A minibinder against a DUF4911 domain-containing protein from Anaerolineales

The surface covered by the binder consisted of one face of a helix, a neighbouring strand and the loop between them, on a DUF4911 domain-containing protein from Anaerolineales. All structures and effects on binding described here are estimates from structure prediction, and none was measured.

Target sequence: METVEAMTYQIRVQGWLDEARLAQFAAVSIHYVNDETVITAVLPDQSALYGFLNRLRDLGVTLISLQFVEEEITAESAEGAEKKT

Starting binder, 82 residues: PLPELMPAFNAAMRDPDYAEDLHRASERALEEQRRNGPDPDFLGALIWIIESFLNSGVGPSPKTKAKLRRVASEAEALKAAN

Predicted structure:
């Protein structure tokens, strides 16, 4: 049983990746931190995630970190104090 | 298996003492793939995770590196067969 909701992943890789190259594969946004590219990708299921990771691998980049970003981890988690008040 | 791999990878990238946890998570992921019908895309992602850790400059023991390289090699073979 897979979820029916798209999930957001934060993928950090070594080096600078061109956003235009990534946009071919998924709806993404990026920003740079030091020598790393931080990719935020919204993907519908795990099959899409695995495919995206393989496309990154094909570009020859090195993965630094990979995490599943739930609603609780984003600004929504930080906003929890506001929402609960 | 990816939910188990992500925290293990992230921890190992911060501290080589967690490389054994990454090895264990990687072995379990490979075993699951053998049992449940291999998915080449997942296997490619698993290989990338291992390669990235080994290429990162984080320095686990040579024994742990060898174990991880063996899992990656077996994942490559399984991917190629499917």
């Amino acid at each position: 049983m897979e979820t029916v909701e798209a999930m957001t992943y934060q993928i950090r890789v070594q080096g600078w990746l061109d956003e235009a190259r990534l946009a071919q594969f998924a709806a993404v946004s990026i920003h740079y931190v030091n020598d790393e590219t931080v990719i935020t990708a919204v993907l519908p299921d795990q099959s899409a995630l695995y495919g995206f990771l393989n496309r990154l691998r094909d570009l020859g980049v090195t993965l630094i970190s990979l995490q599943f970003v739930e609603e609780e981890i984003t600004a929504e988690s930080a906003e929890g104090a506001e929402k609960k008040t | 298996p990816l939910p188990e791999l992500m925290p293990a990878f992230n921890a190992a990238m911060r501290d080589p003492d967690y490389a054994e946890d990454l090895h264990r998570a990687s072995e379990r992921a490979l075993e699951e793939q053998r049992r449940n019908g291999p998915d080449p895309d997942f296997l490619g992602a698993l290989i990338w995770i291992i390669e990235s850790f080994l290429n990162s400059g984080v320095g686990p023991s040579p024994k742990t590196k060898a174990k991880l390289r063996r899992v990656a090699s077996e994942a490559e073979a399984l991917k190629a067969a499917n």

The target's helix presented Leu49, Tyr50, Leu53, Asn54, Leu56 and Arg57, while its loop and strand ran from Val61 to Phe68. The binder met this surface mainly with its first and third helices. Below, edited residues are the binder's, and the residues they touch are the target's. The starting design was the first running best.

1. Asp39 to Glu, Asp41 to Ser and Trp48 to Tyr were made together. Asp39, in a loop, had grazed Tyr50. In the third helix, Asp41 had rested on Tyr50 and hydrogen-bonded through its backbone to Asn54, while Trp48 had lain among Val13, Leu53, Leu56, Arg57, Val61 and Leu63. Predicted binding was greatly reduced. No reliable pose emerged, so no contact could be blamed.

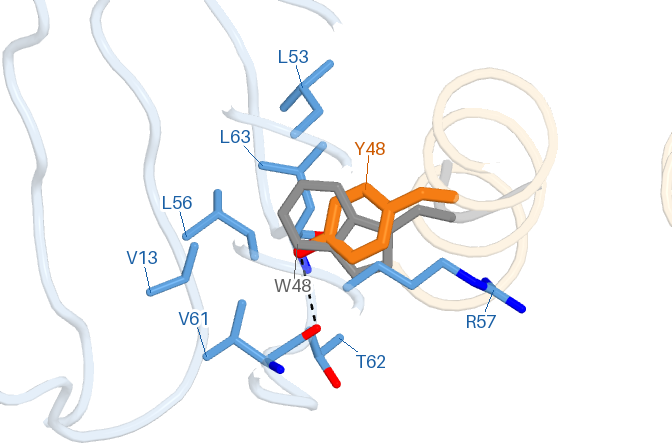
Trp48 to Tyr near target Leu53, Leu56, Arg57 and Leu63, with the old side chain gray, the new one orange and target residues blue. Only one of the repeated predictions is pictured each time, with dashes for its possible hydrogen bonds; a bond that most other predictions lack is treated as absent in the text.

2. Asn10 to Leu replaced a first-helix residue that touched Ser65 and hydrogen-bonded to the backbone of Leu66. The variant came out behind in the prediction. Leucine still touched Ser65 but could not form the bond, and binder Phe9 and Met13 lost contacts with the strand. The amide probably helped hold the helix against it.

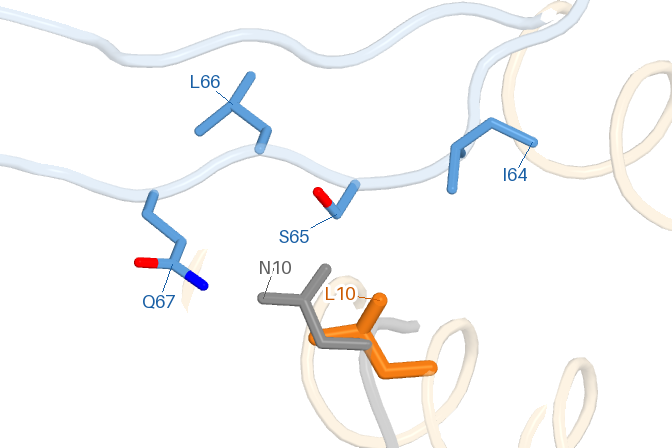
Asn10 to Leu beside target Ile64, Ser65, Leu66 and Gln67.

3. This variant combined Leu2 to Phe, Phe9 to Met and Glu51 to Arg. Leu2 had touched Leu49 and Tyr50, Phe9 had covered Leu63, Ile64 and Ser65, and Glu51 had formed a salt bridge with Arg57. The set was predicted to impair binding. Phe2 additionally reached Leu53 and Leu66, but Met9 missed Ser65, and the salt bridges to Arg57 from both position 51 and binder Glu76 disappeared. Reversing a charge beside that arginine plausibly contributed.

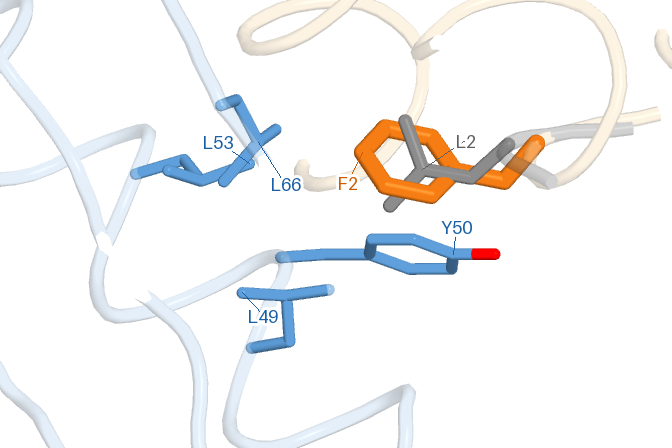
Leu2 to Phe with target Leu49, Tyr50, Leu53 and Leu66.

4. Leu22 to Phe, away from the interface in the second helix, accompanied Asp41 to Gly beside Tyr50 and Asn54, and Trp48 to Asp in the leucine-lined patch. By the model, this variant was far less likely to bind. Asp48 paired with Arg57 and touched Leu63, but Gly41 only brushed Asn54, the pose shifted, and binder Phe9 left Leu63 and Ile64. A small charged group was probably a poor cover for so much nonpolar surface.

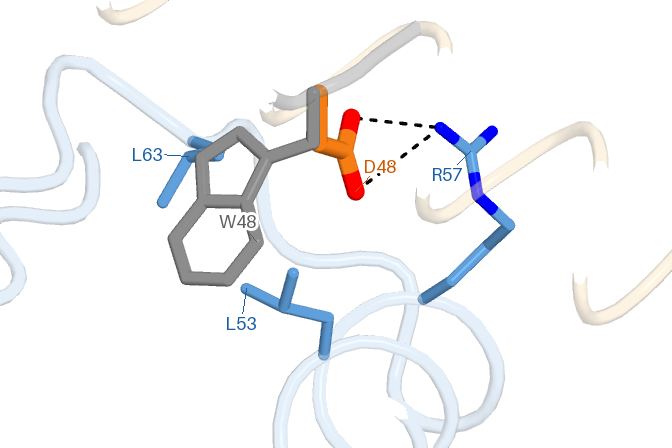
Trp48 to Asp near target Leu53, Arg57 and Leu63, with the old binder superimposed on the new pose.

5. Ala45 to Met lengthened a third-helix side chain that rested on Leu53. Predicted binding was essentially unchanged, and the edit was not kept. Methionine also reached Tyr50, suggesting room for a flexible chain but little to gain from it.

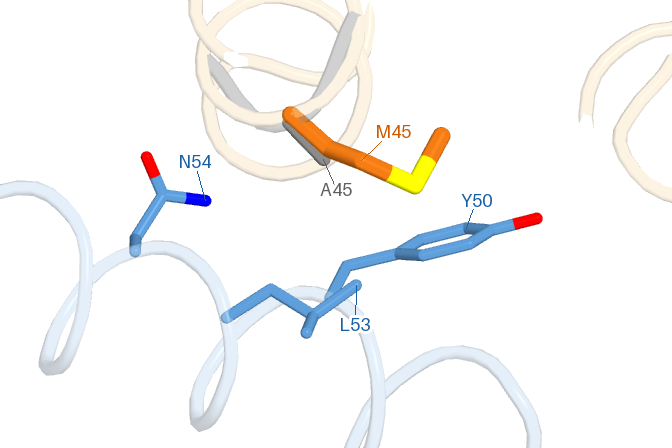
Ala45 to Met beside target Tyr50, Leu53 and Asn54.

6. Trp48 to Tyr was made alone, replacing the ring that covered the nonpolar patch and hydrogen-bonded to the backbone of Val61. Predicted binding was improved, and this variant became the running best. Tyrosine kept the bond and every contact except Val13. The smaller ring may have fitted more comfortably, though the contacts did not show why. The loss in variant 1 therefore presumably involved the other edits.

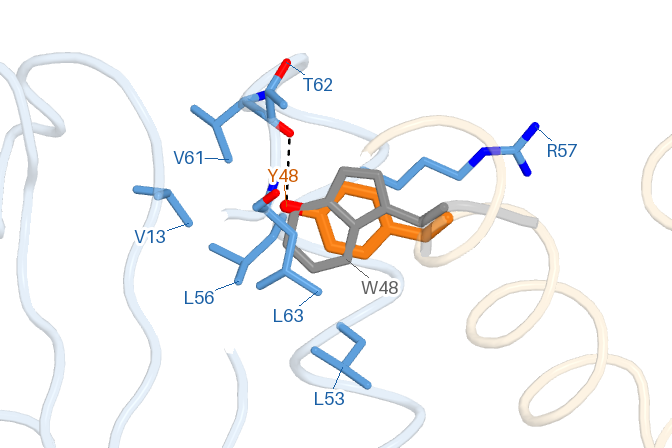
Trp48 to Tyr among target Val13, Leu53, Leu56, Arg57, Val61 and Leu63.

7. Leu2 to Tyr, Asn10 to Tyr and Tyr48 to Phe altered the contact with Leu49 and Tyr50 and the hydrogen bonds to Leu66 and Val61, respectively. The combination was expected to hurt badly. Both new tyrosines only skimmed the target, Phe48 stayed in place without its bond, and binder Asp41 lost its bond to Asn54. Poor seating of the first helix was one possible cause.

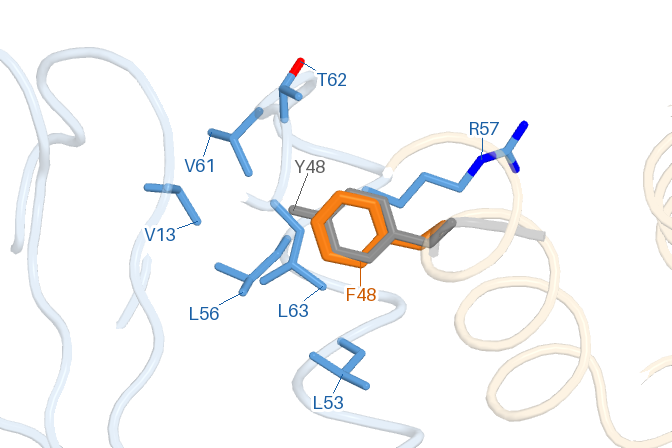
Tyr48 to Phe with target Leu53, Leu56, Arg57, Val61, Thr62 and Leu63.

8. Pro3 to Gly removed a light contact with Gln46, Phe9 to Tyr added a hydroxyl to the ring on the strand, and Glu51 to Asp shortened the partner of Arg57. Together they were predicted to impair binding. Tyr9 hydrogen-bonded to the backbone of Leu63 but lost Ser65, and Asp51 made no lasting contact. Aspartate was probably too short to maintain the salt bridge.

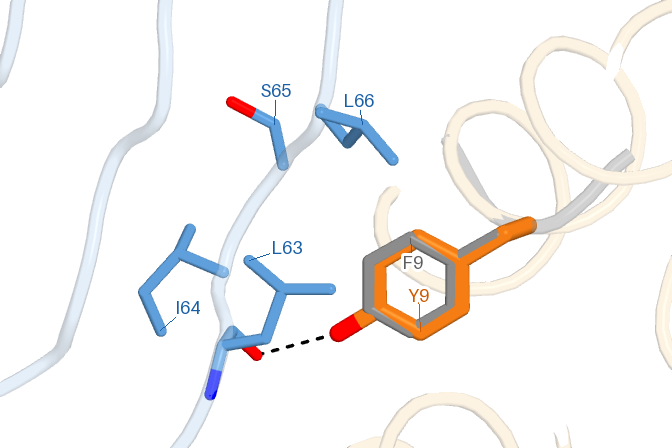
Phe9 to Tyr against target Leu63, Ile64, Ser65 and Leu66.

9. Pro3 to Gln and Asp39 to Val, at residues grazing Gln46 and Tyr50, came with Phe9 to Ser, at the ring covering Leu63 through Ser65. Predicted binding was reduced. None of the new residues held a contact, and losing the broad phenyl surface seemed the likeliest cost.

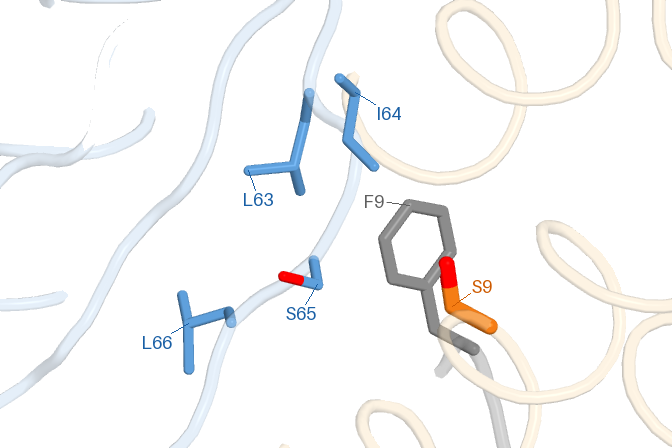
Phe9 to Ser near target Leu63, Ile64, Ser65 and Leu66.

10. Leu22 to Phe was tested alone, at a position with no lasting target contact. The variant came out about level in the prediction and was set aside. Phenylalanine also stayed clear of the target, making it an unlikely cause of the loss in variant 4.

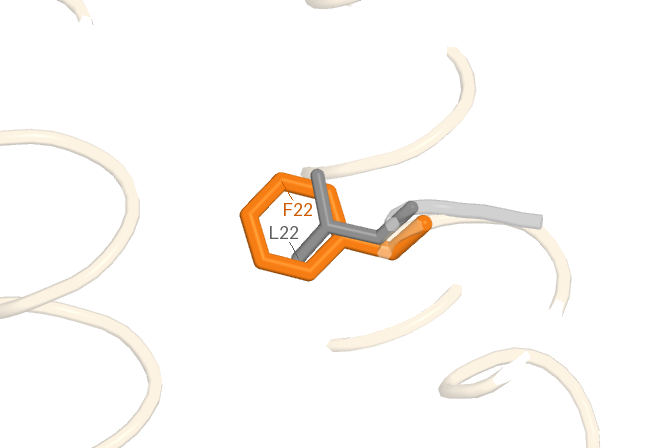
Leu22 to Phe, with no target residue near enough to be drawn.

11. Asp41 to Glu, Ala45 to Leu and Ser52 to Asn enlarged three third-helix residues. In the running best, Asp41 bonded to Asn54, Ala45 touched Tyr50 and Leu53, and Ser52 lay on Thr62 and Leu63, bonding to the latter's backbone. The variant fell far behind in the prediction. Yet Glu41 bonded to Asn54 and touched Tyr50, Leu45 added Asn54, and Asn52 kept serine's contacts. Crowding was conceivable, but the contacts did not explain the loss.

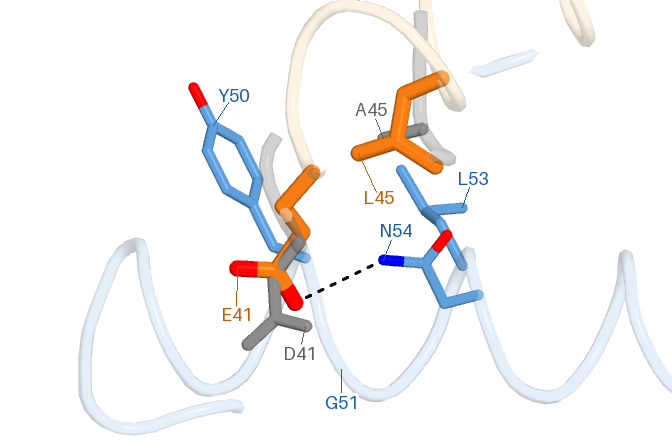
Ala45 to Leu and Asp41 to Glu beside target Tyr50, Gly51, Leu53 and Asn54.

12. The edits were Met13 to Tyr, Gly44 to Asp and Ser52 to Phe. Met13 had touched Ile64, Gly44 had brushed Asn54 and Arg57, and Ser52 had bonded to Leu63. They were predicted to impair binding severely. No dependable pose was found, perhaps because larger side chains at positions 44 and 52 obstructed a close approach.

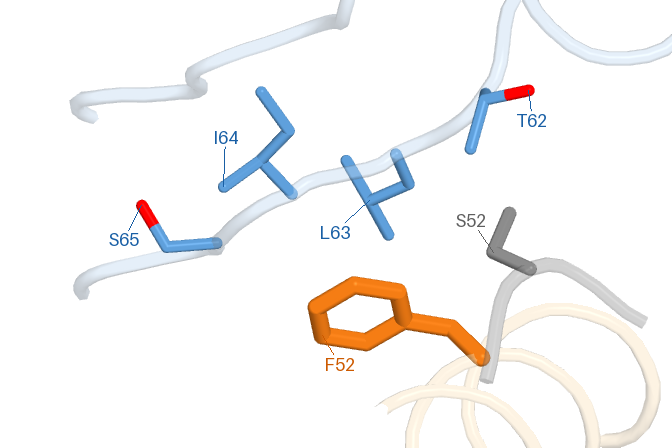
Ser52 to Phe near target Thr62, Leu63, Ile64 and Ser65.

13. Asp41 to Trp put a large ring on the residue whose backbone bonded to Asn54. The edit was expected neither to help nor to hurt appreciably, and was not retained. Tryptophan lay on target Tyr50 and Gly51, and the bond survived, as suits an interaction made by the main chain.

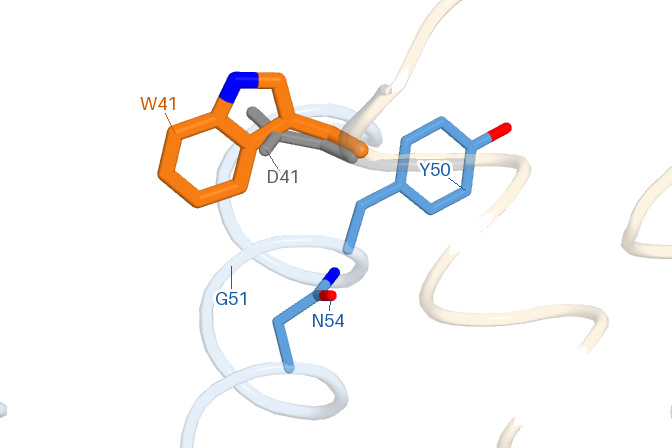
Asp41 to Trp with target Tyr50, Gly51 and Asn54.

14. Met6 to Gln changed a first-helix residue lying on Leu66 and Gln67. Predicted binding stayed about the same, so methionine remained. Glutamine touched Leu66 and Phe68 and bonded to the backbone of Leu66, suggesting that this site accepted polar groups.

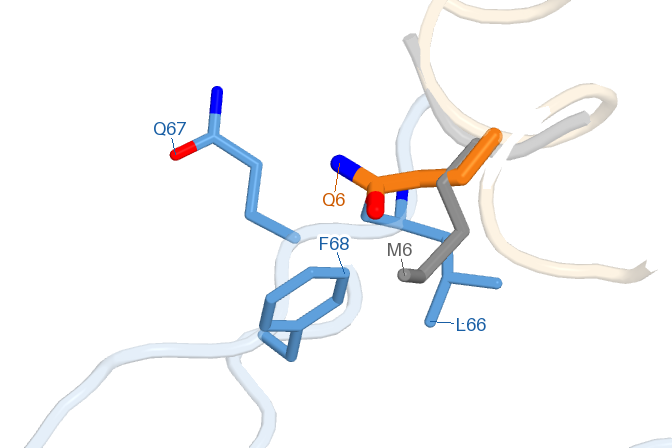
Met6 to Gln beside target Leu66, Gln67 and Phe68.

15. Phe9 to Leu, Glu51 to Asp and Ser52 to Asn changed the residues on the strand, at Arg57 and at the backbone of Leu63, respectively. The model made this variant much less likely to bind. Leu9 only grazed Leu63, binder Asn10 and Met13 lost strand contacts, and Asp51 again missed Arg57, while Asn52 kept its bond. Weakening the strand packing and the salt bridge together may have compounded the cost.

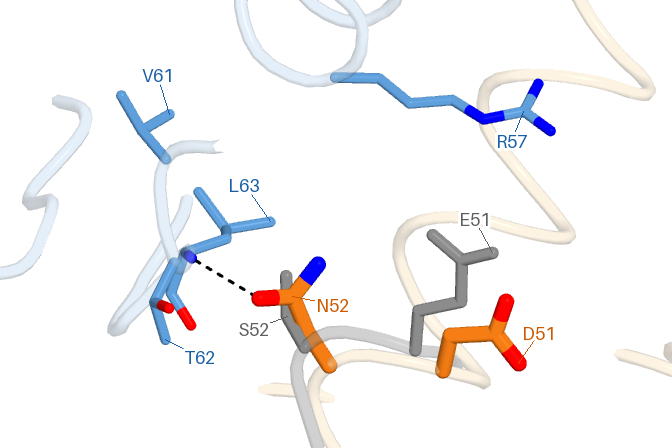
Ser52 to Asn and Glu51 to Asp near target Arg57, Val61, Thr62 and Leu63.

16. Met6 to Arg, Asp41 to Gly and Pro60 to Ala were combined. Met6 had touched Leu66 and Gln67, Asp41 had bonded to Asn54, and Pro60 sat in a loop without target contact. The variant came out ahead in the prediction, and all three edits entered the running best. Arg6 still touched Leu66, Gly41 kept the backbone bond, and Ala60 remained clear of the target. No new contact explained the gain, and no single edit could be credited.

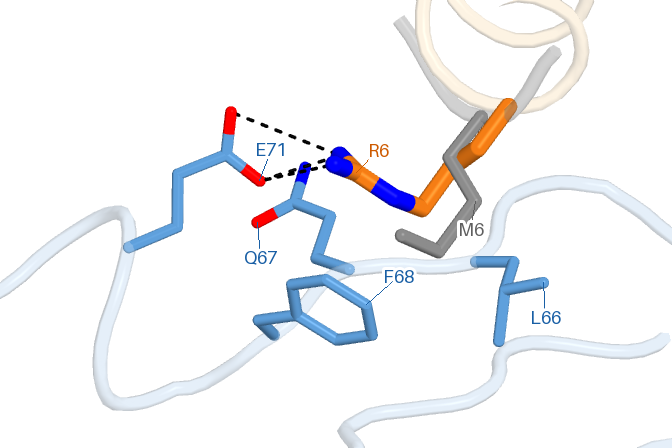
Met6 to Arg with target Leu66, Gln67, Phe68 and Glu71.

17. Leu2 to Lys placed a charge on the residue resting against Leu49 and Tyr50. It was expected to hurt. Lysine held no contact with the target, probably because its charged tip preferred water to that nonpolar surface.

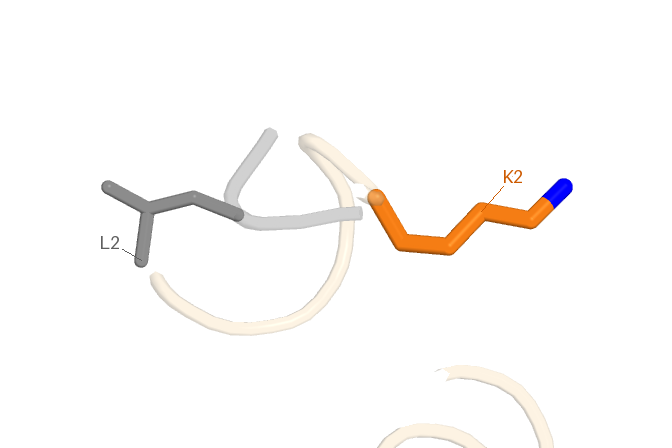
Leu2 to Lys, with the old binder superimposed on the new pose and no target residue near enough to be drawn.

18. Tyr48 to Phe, alone, removed the hydroxyl from a residue that now bonded to the backbones of both Val61 and Leu63. Predicted binding was about unchanged, and tyrosine stayed. Phenylalanine covered Leu53, Leu56, Arg57, Val61 and Leu63 without either bond. The ring thus seemed to matter more than the hydroxyl, which pointed to the first-helix edits in variant 7.

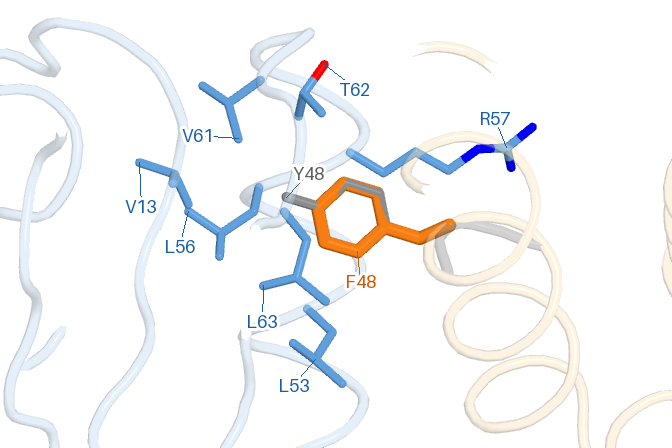
Tyr48 to Phe among target Leu53, Leu56, Arg57, Val61 and Leu63.

The best design overall was variant 16, carrying Arg6, Gly41, Tyr48 and Ala60. Its interface was confidently modelled, and its predicted binding was improved over the start.

Final sequence: PLPELRPAFNAAMRDPDYAEDLHRASERALEEQRRNGPDPGFLGALIYIIESFLNSGVGASPKTKAKLRRVASEAEALKAAN

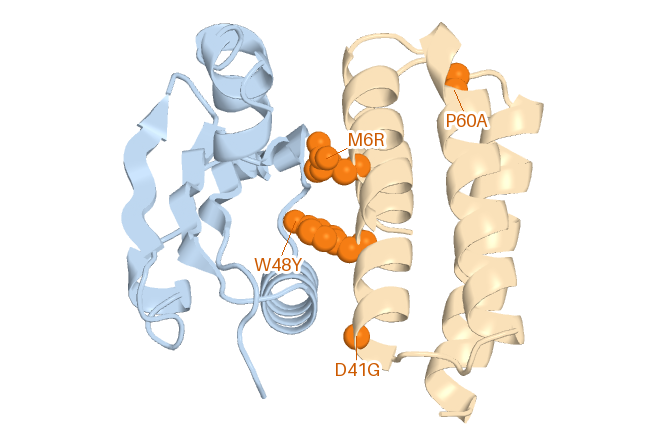
The final complex, with the target pale blue, the binder pale orange and the side chains that differ from the start as orange spheres.

For this target, the predictions favored a single aromatic ring, tyrosine or phenylalanine, at binder position 48, covering target Leu53, Leu56, Arg57 and Leu63. Single edits also supported keeping nonpolar Leu2 against target Leu49 and Tyr50, and Asn10 bonded to the backbone of target Leu66. Less directly, combined edits pointed to Phe9 on the strand, Glu51 for its reach to target Arg57, and a small Ser52 against the loop. Binder positions 6 and 41 accepted varied side chains, and position 45 tolerated methionine, but extra contacts there brought no evident predicted gain. The changes to avoid were lysine at position 2, leucine at position 10 and, on the weaker evidence of combinations, aspartate at 48, a shortened or reversed charge at 51, and added bulk at 52.